Designing a minibinder for TATA-box-binding protein-associated factor RNA polymerase I subunit B of Plakobranchus ocellatus

Target sequence: MDQLRQPPELDFSSTYGLAERWRKWKQSMQLYLDLAMKAKSDEEKCSAFLYLIATEGREIFNTFNLDEQKLQNLIDAFDNYCKPKENITVKKSNENRNI

Starting binder: SRVEAVRRQLEILRRIRDPAAHERSSDRFMDLAQEAKDSVDAMKRAGASPALVDRLQDQLAELLLDAFYVRRVHAAAQ

This is the structural model for those sequences.
């Protein structure tokens, strides 16, 4: 029997703790791609990434407007989405409002 | 030796029961797996045999798949 458990889905329903959950999920995903898929193309790794990040993650991906779909661009986009950027964005908006 | 150290790391990983069931077990597994990968990468940079590096990477990949990823799911992603 090869019924091993599925990878846990990354929960995007709350921004609380999202950055830490993403950091841990990303580590496990990078280990998987670097080891189990070491001989696969960037395109194949992107497909695996989108499969592993599951339905909610793919819905978030569909809101991105990536110029090139490369693994590093996917990772960078989710890094940006999951980090606590709302405070940084607010500070940037205040700066622009003053000028 | 470096090879012996990596093989001990792999054996420790094999003994972690149900590493994805609890956050603490998952964190420990991932930290050790990352440490083992870093050790193998260092062996590769130091000029270790490509066949040996590939074998250690494959053993680590097997442990990762067994712990977190269903092999059926991995095959379907191809």
């Amino acid at each position: 029997m090869d019924q091993l458990r599925q990878p846990p889905e990354l929960d995007f329903s709350s921004t609380y703790g999202l950055a830490e959950r993403w950091r841990k999920w990303k580590q496990s995903m990078q280990l998987y791609l670097d080891l189990a898929m070491k001989a696969k193309s960037d395109e194949e790794k992107c497909s695996a990434f989108l499969y592993l990040i599951a339905t909610e993650g793919r819905e978030i991906f569909n809101t991105f407007n990536l110029d090139e779909q490369k693994l590093q661009n996917l990772i960078d986009a989710f890094d940006n989405y999951c980090k606590p950027k709302e405070n940084i964005t607010v500070k940037k908006s205040n700066e622009n409002r003053n000028i | 030796s470096r090879v012996e150290a990596v093989r001990r790391q792999l054996e420790i990983l094999r003994r972690i029961r149900d590493p994805a069931a609890h956050e603490r077990s998952s964190d420990r597994f991932m930290d050790l797996a990352q440490e083992a990968k870093d050790s193998v990468d260092a062996m590769k940079r130091a000029g270790a045999s490509p066949a040996l590096v590939d074998r250690l990477q494959d053993q680590l990949a097997e442990l990762l798949l067994d712990a977190f990823y269903v092999r059926r799911v991995h095959a379907a992603a191809q």

Every structure and binding outcome here is a computed prediction, and nothing was measured.

1. In the starting binder, the first baseline, Ala20 grazes target Arg5, Gln57 and Leu60 rest on target Leu35, and Gln57 also hydrogen-bonds to target Lys38. Can I order Ala20Gln, Gln57Asp and Leu60Arg together without worrying about losing binding? Prediction: No, binding likely drops sharply. No reliable pose emerges. Two new charges beside the greasy Leu35 may be responsible, but this trial cannot separate the mutations.

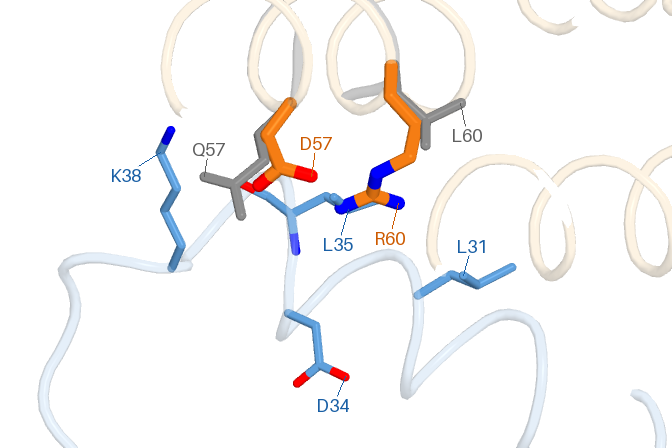
Gln57Asp and Leu60Arg overlaid on the baseline pose near target Leu35 and Lys38, with old side chains gray, new ones orange and target residues blue. In every panel, a dashed line is a polar contact in that particular model; the description keeps to bonds found in a majority of the models.

2. Binder Gln57 lies against target Leu35 and Lys38, hydrogen-bonding to the latter. How does Gln57Lys alone look for binding? Prediction: Poor; binding deteriorates greatly. The binder's placement becomes uncertain. Lysine cannot accept a hydrogen bond from Lys38 and probably repels it.

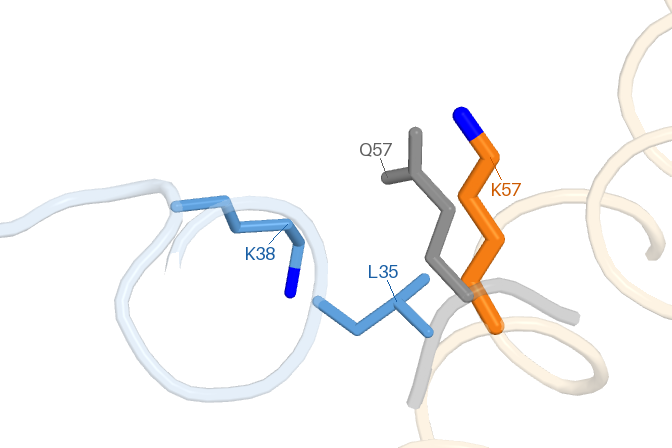
Gln57Lys beside target Leu35 and Lys38.

3. Binder Asp58 forms a salt bridge with target Lys38, Val70 contacts target Arg5 and Gln6, and Arg72 has no lasting partner. Is complex formation favoured or disfavoured by Asp58Asn, Val70Thr and Arg72Tyr? Prediction: Disfavoured. The model gives no dependable pose. Neutralising Asp58 removes a charge pairing, which could contribute, though the other mutations may matter too.

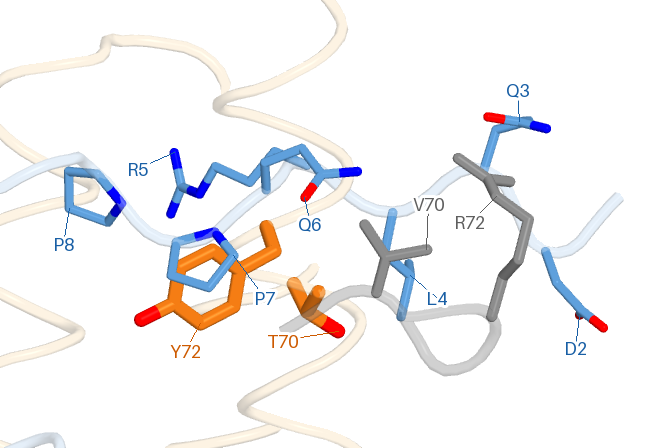
Val70Thr and Arg72Tyr overlaid on the baseline pose along target residues Asp2 to Pro8.

4. Binder Leu60 and Ala61 cover target Leu35, with Ala61 also reaching target Ala36, while Phe68 brushes target Arg5, Gln6 and Pro7. Are Leu60Glu, Ala61Asp and Phe68Ala favourable or unfavourable for binding? Prediction: Strongly unfavourable. The complex cannot be modelled with confidence. Burying two acids against a nonpolar patch would cost them their surrounding water, and losing the aromatic ring may add to the penalty.

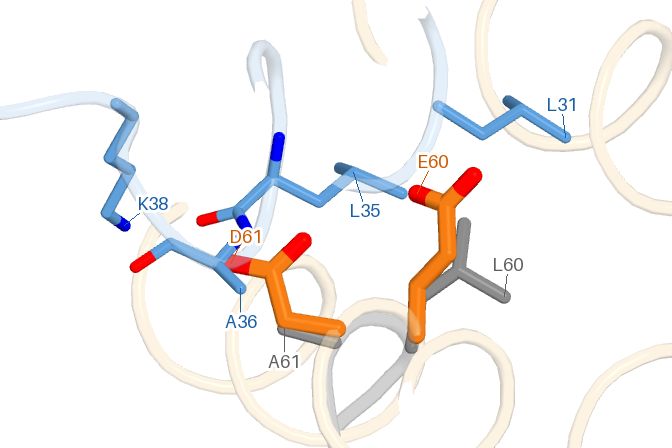
Leu60Glu and Ala61Asp overlaid on the baseline pose near target Leu31, Leu35, Ala36 and Lys38.

5. Leu60 makes a leucine-to-leucine contact with target Leu35. If the binder carried only Leu60Gln, would its binding get stronger? Prediction: No, it would weaken considerably. No trustworthy pose remains. Glutamine is similar in size but polar, which suggests that this position needs hydrophobic character.

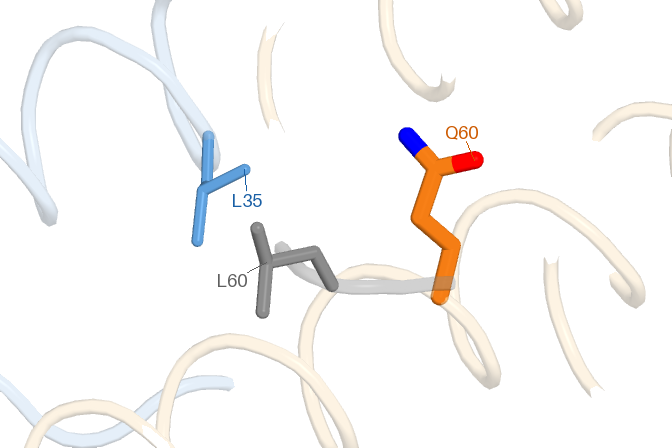
Leu60Gln next to target Leu35.

6. Binder Ala33 skims target Leu31, Ala61 sits against target Leu35 and Ala36, and Phe68 lightly meets target Arg5 to Pro7. What is the impact of Ala33Tyr, Ala61Leu and Phe68Tyr on binding strength? Prediction: It decreases steeply. The pose is unresolved. All three side chains grow, so crowding is plausible, perhaps where the small Ala61 meets the target helix.

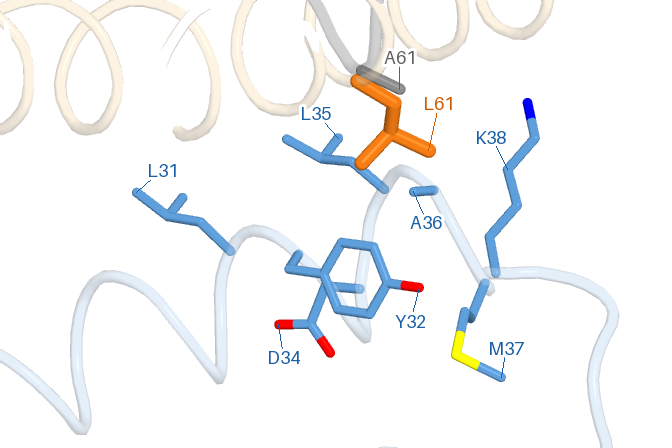
Ala61Leu overlaid on the baseline pose among target Leu31, Tyr32, Leu35, Ala36 and Lys38.

7. Binder Gln57 contacts target Leu35 and Lys38, while Arg72 has no stable contact. Binder Tyr69 lies on target Pro7, Tyr32 and Leu52 and hydrogen-bonds to the backbone of target Ser28. Can I order Gln57Glu, Tyr69His and Arg72His without risking binding? Prediction: No, binding likely drops. The binder shifts, leaving Glu57 only grazing Lys38 and His69 only grazing target Arg5, Gln6 and Pro8. His72 gains contact with Pro8 and the backbone of target Glu9, but salt bridges to target Arg5, Asp34 and Lys38 disappear. The losses apparently outweigh the gains.

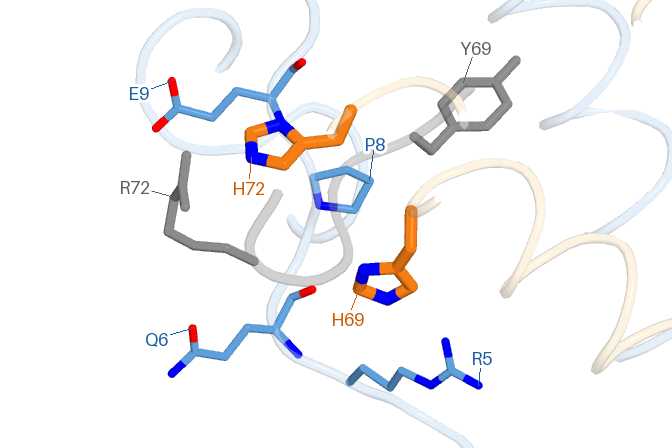
Tyr69His and Arg72His near target Arg5, Gln6, Pro8 and Glu9, with the old binder overlaid on the new pose.

8. Binder Ala20 just reaches target Arg5, Val70 leans on target Arg5 and Gln6, and Arg72 holds nothing consistently. How do Ala20Trp, Val70Ser and Arg72Thr look for binding? Prediction: Poor; binding deteriorates markedly. No convincing pose is found. Serine offers less packing surface than valine and tryptophan may crowd Arg5, but neither effect is tested alone.

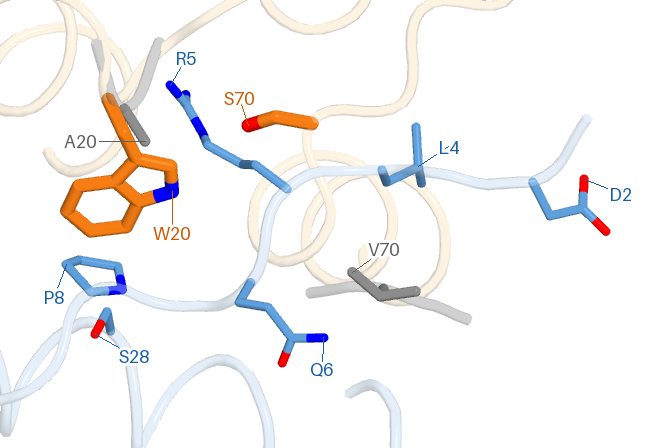
Ala20Trp and Val70Ser overlaid on the baseline pose near target Leu4, Arg5, Gln6 and Pro8.

9. Binder Leu60 has target Leu35 as its partner. Is complex formation favoured or disfavoured by Leu60Lys? Prediction: Heavily disfavoured. The binder has no well-defined placement. Despite its hydrocarbon stem, lysine fares like glutamine, arginine and glutamate here, consistent with Leu35 needing a nonpolar neighbour.

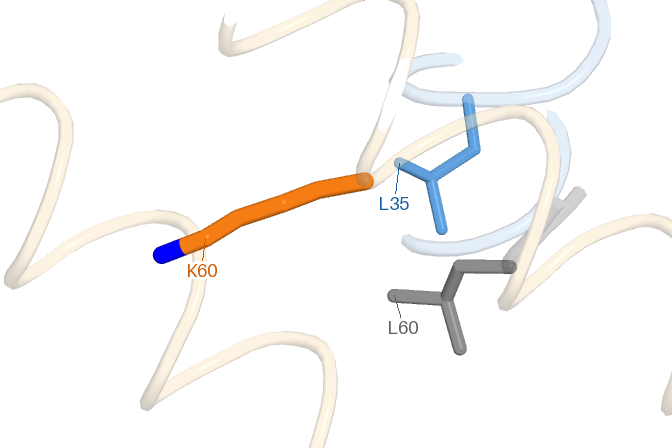
Leu60Lys overlaid on the baseline pose beside target Leu35.

10. Binder Arg71 makes only slight contact with target Leu4. Is Arg71Met favourable or unfavourable for binding? Prediction: Strongly favourable, and this becomes the baseline. Met71 settles on target Pro8 and the pose shifts. Binder Glu62 and Leu65 now engage target Arg5, and binder Asp31 hydrogen-bonds to target Gln27. Among the contacts given up are the Asp18 bridge to Arg5 and the Tyr69 bond to target Ser28. Removing a positive charge may let the binder fit more comfortably against the target's nonpolar Leu4 and Pro8 and positive Arg5.

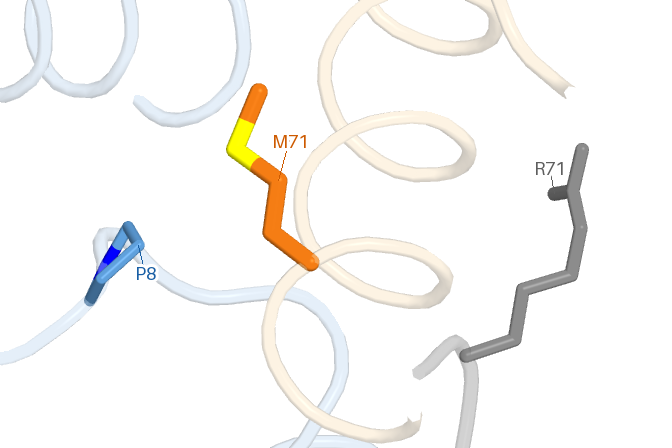
Arg71Met beside target Pro8, with the old binder overlaid on the new pose.

11. Binder Leu65 now contacts target Arg5, Tyr32 and Ala36. Binder Arg72 rests on target Leu4 and hydrogen-bonds to the backbone of target Gln3, Gln6 and Pro7, while His74 has no regular partner. If the binder carried Leu65Glu, Arg72His and His74Phe, would binding get stronger? Prediction: Yes, it would, and all three mutations join the baseline. Glu65 still lies on Arg5 and Tyr32 and forms a salt bridge with Arg5, as Glu62 loses its own. His72 keeps Leu4 and the Gln3 and Gln6 bonds and adds Pro8, while Phe74 stays unengaged. Combining packing with charge pairing plausibly helps, but the credit belongs to the group.

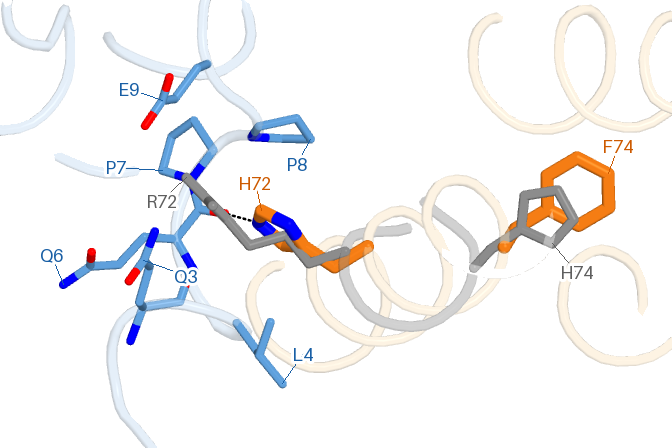
Arg72His and His74Phe near target Gln3, Leu4, Gln6, Pro7 and Pro8.

12. Binder Gln34 lies against target Leu31. What impact does Gln34Ala have on binding strength? Prediction: It is essentially unaffected, and the baseline stays. Alanine still reaches Leu31, so the glutamine amide appears dispensable.

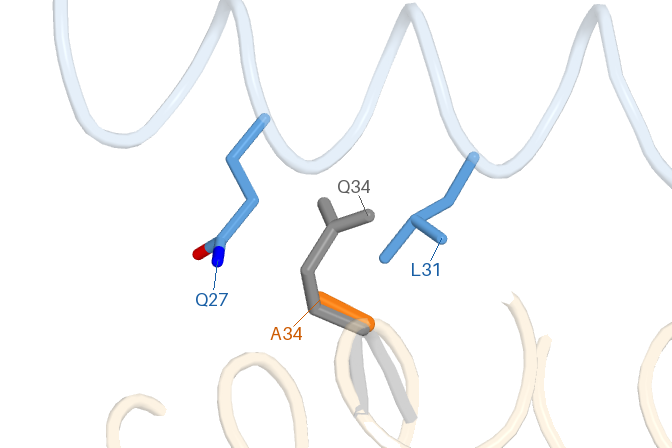
Gln34Ala near target Gln27 and Leu31.

13. Binder Ala33 grazes target Leu31. Binder Lys37 spans target Leu31, Asp34 and Leu35, with a salt bridge to Asp34, and Glu65 contacts target Tyr32 and pairs with target Arg5. Can I order Ala33Leu, Lys37His and Glu65Leu without worrying about losing binding? Prediction: Yes, binding should hold roughly steady, though the baseline is not replaced. Leu33 packs against Leu31, His37 hydrogen-bonds to Asp34 but lets go of Leu35, and Leu65 keeps both neighbours without the charge pairing. Added hydrophobic contact may offset the two lost salt bridges.

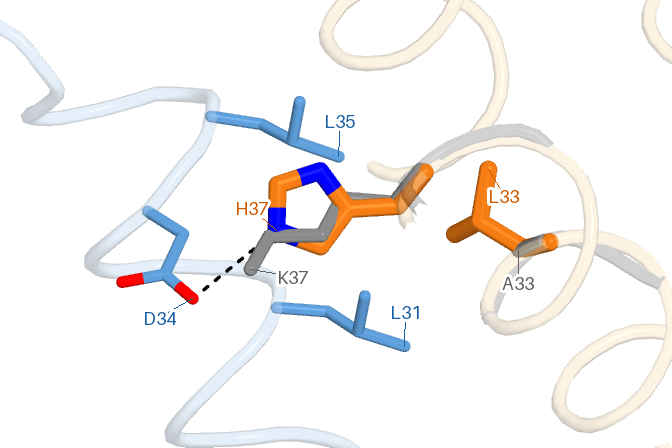
Ala33Leu and Lys37His facing target Leu31, Asp34 and Leu35.

14. Binder Gln34 touches target Leu31, Asp58 pairs with target Lys38, and Met71 only brushes target Pro8 in this baseline. How do Gln34Tyr, Asp58Trp and Met71Asp look for binding? Prediction: Poor; binding deteriorates badly. Tyr34 gains packing and backbone hydrogen bonds with target Gln27 and Leu31, but Trp58 and Asp71 find no stable partners. Binder Asp54 also loses its backbone hydrogen bond to Lys38. A weaker hold on Lys38 and a charge returning to position 71 are both possible causes.

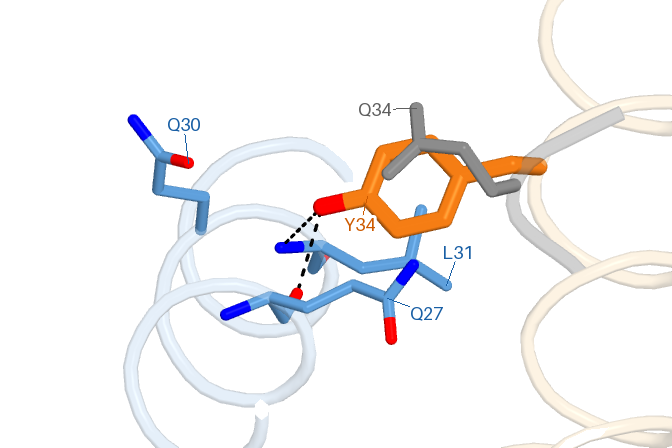
Gln34Tyr near target Gln27, Gln30 and Leu31.

15. Binder Gln34 has target Leu31 as its contact. Is complex formation favoured or disfavoured by Gln34Met? Prediction: Neither; formation is about the same, so the baseline stands. Methionine keeps the Leu31 contact, with a few gains and a loss elsewhere. Together with alanine, it suggests a tolerant position where extra hydrophobic surface earns little.

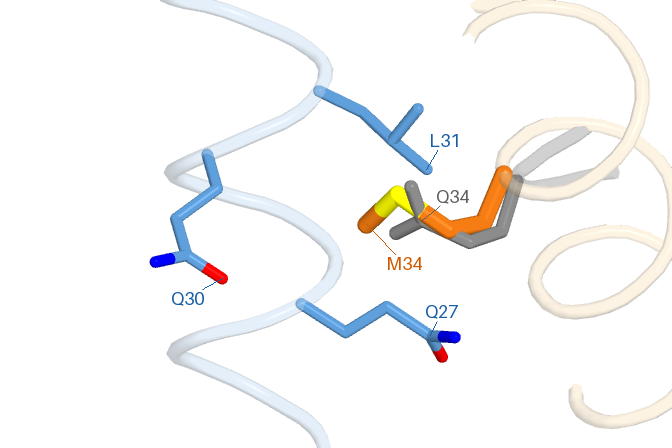
Gln34Met near target Gln27, Gln30 and Leu31.

16. Binder Gln57 holds target Leu35 and Lys38, and Glu65 holds target Arg5 and Tyr32. Binder Phe68 now nestles among target Arg5, Gln6, Pro7, Pro8, Ser28 and Tyr32. Are Gln57Phe, Glu65Trp and Phe68Gln favourable or unfavourable for binding? Prediction: Very unfavourable. No credible pose survives. A hydrogen bond, a salt bridge and a well-surrounded ring are removed at once, and any of these losses could matter.

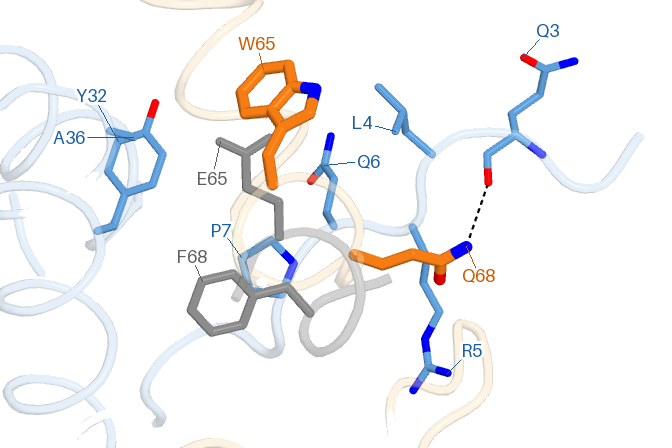
Glu65Trp and Phe68Gln near target Arg5, Gln6, Pro7, Tyr32 and Ala36.

17. Glu65 rests on target Tyr32 and Arg5, forming a salt bridge with the arginine. If the binder carried Glu65Leu alone, would binding get stronger? Prediction: No, it would weaken instead. Leucine touches Arg5, Tyr32 and target Ala36, and binder Glu62 takes over the bridge, while binder Gln34 and Ala61 each lose a contact. Glutamate seems the better partner for Arg5, which suggests that the other mutations in trial 13 compensated for its absence.

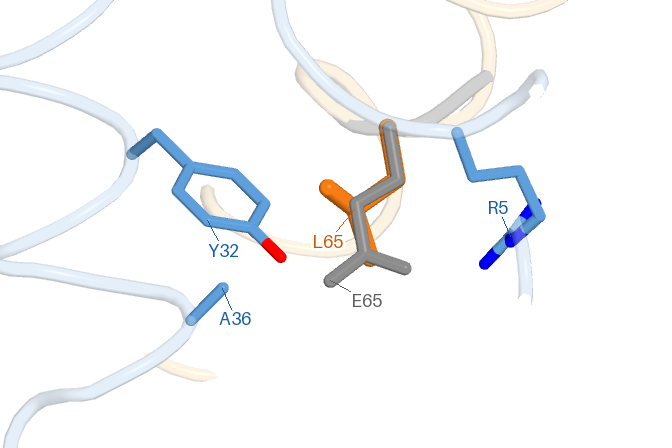
Glu65Leu beside target Arg5, Tyr32 and Ala36.

The best design overall comes from trial 11 and carries Leu65Glu, Arg71Met, Arg72His and His74Phe. It is predicted to bind far better than the starting binder, with a confidently modelled interface.

Final binder: SRVEAVRRQLEILRRIRDPAAHERSSDRFMDLAQEAKDSVDAMKRAGASPALVDRLQDQLAELLEDAFYVMHVFAAAQ

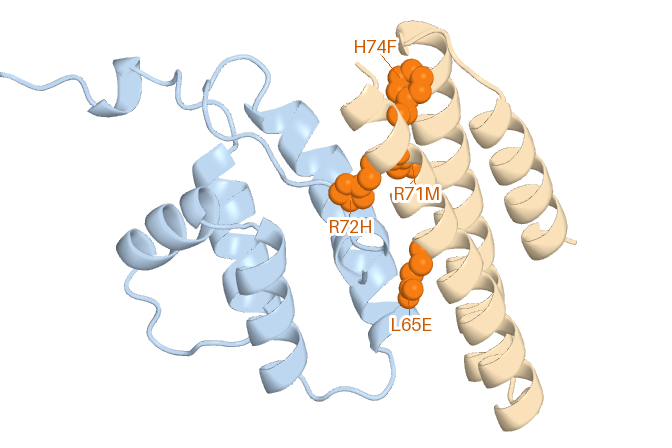
The whole final complex, with the target pale blue, the binder pale orange and side chains that differ from the start as orange spheres.

What does this target want from a binder? The predictions favour a nonpolar core over target Leu31, Tyr32, Leu35 and Ala36, supplied by binder Leu60, Ala61 and Leu64. The evidence is firmest for leucine at 60, while keeping 61 small is supported only by combined mutations. Around this core, they favour complementary polar groups: binder Asp54, Gln57 and Asp58 at target Lys38, Glu23 and Asp27 at target Lys24, and Glu65 and Asp66 at target Arg5. Binder Lys37 pairs with target Asp34, though histidine is tolerated there in one combination.

Along the target's N-terminal stretch, the favoured design has the Phe68 ring against Arg5 to Pro8, with binder Tyr69 and His72 bonding to the target backbone. Methionine in place of arginine at 71 gives the largest predicted gain. Binder position 34 accepts glutamine, alanine or methionine, and Phe74 has no evident contact role. The predictions argue against polar or charged residues at 60, lysine at 57, arginine at 71, and trading Glu65 for leucine on its own.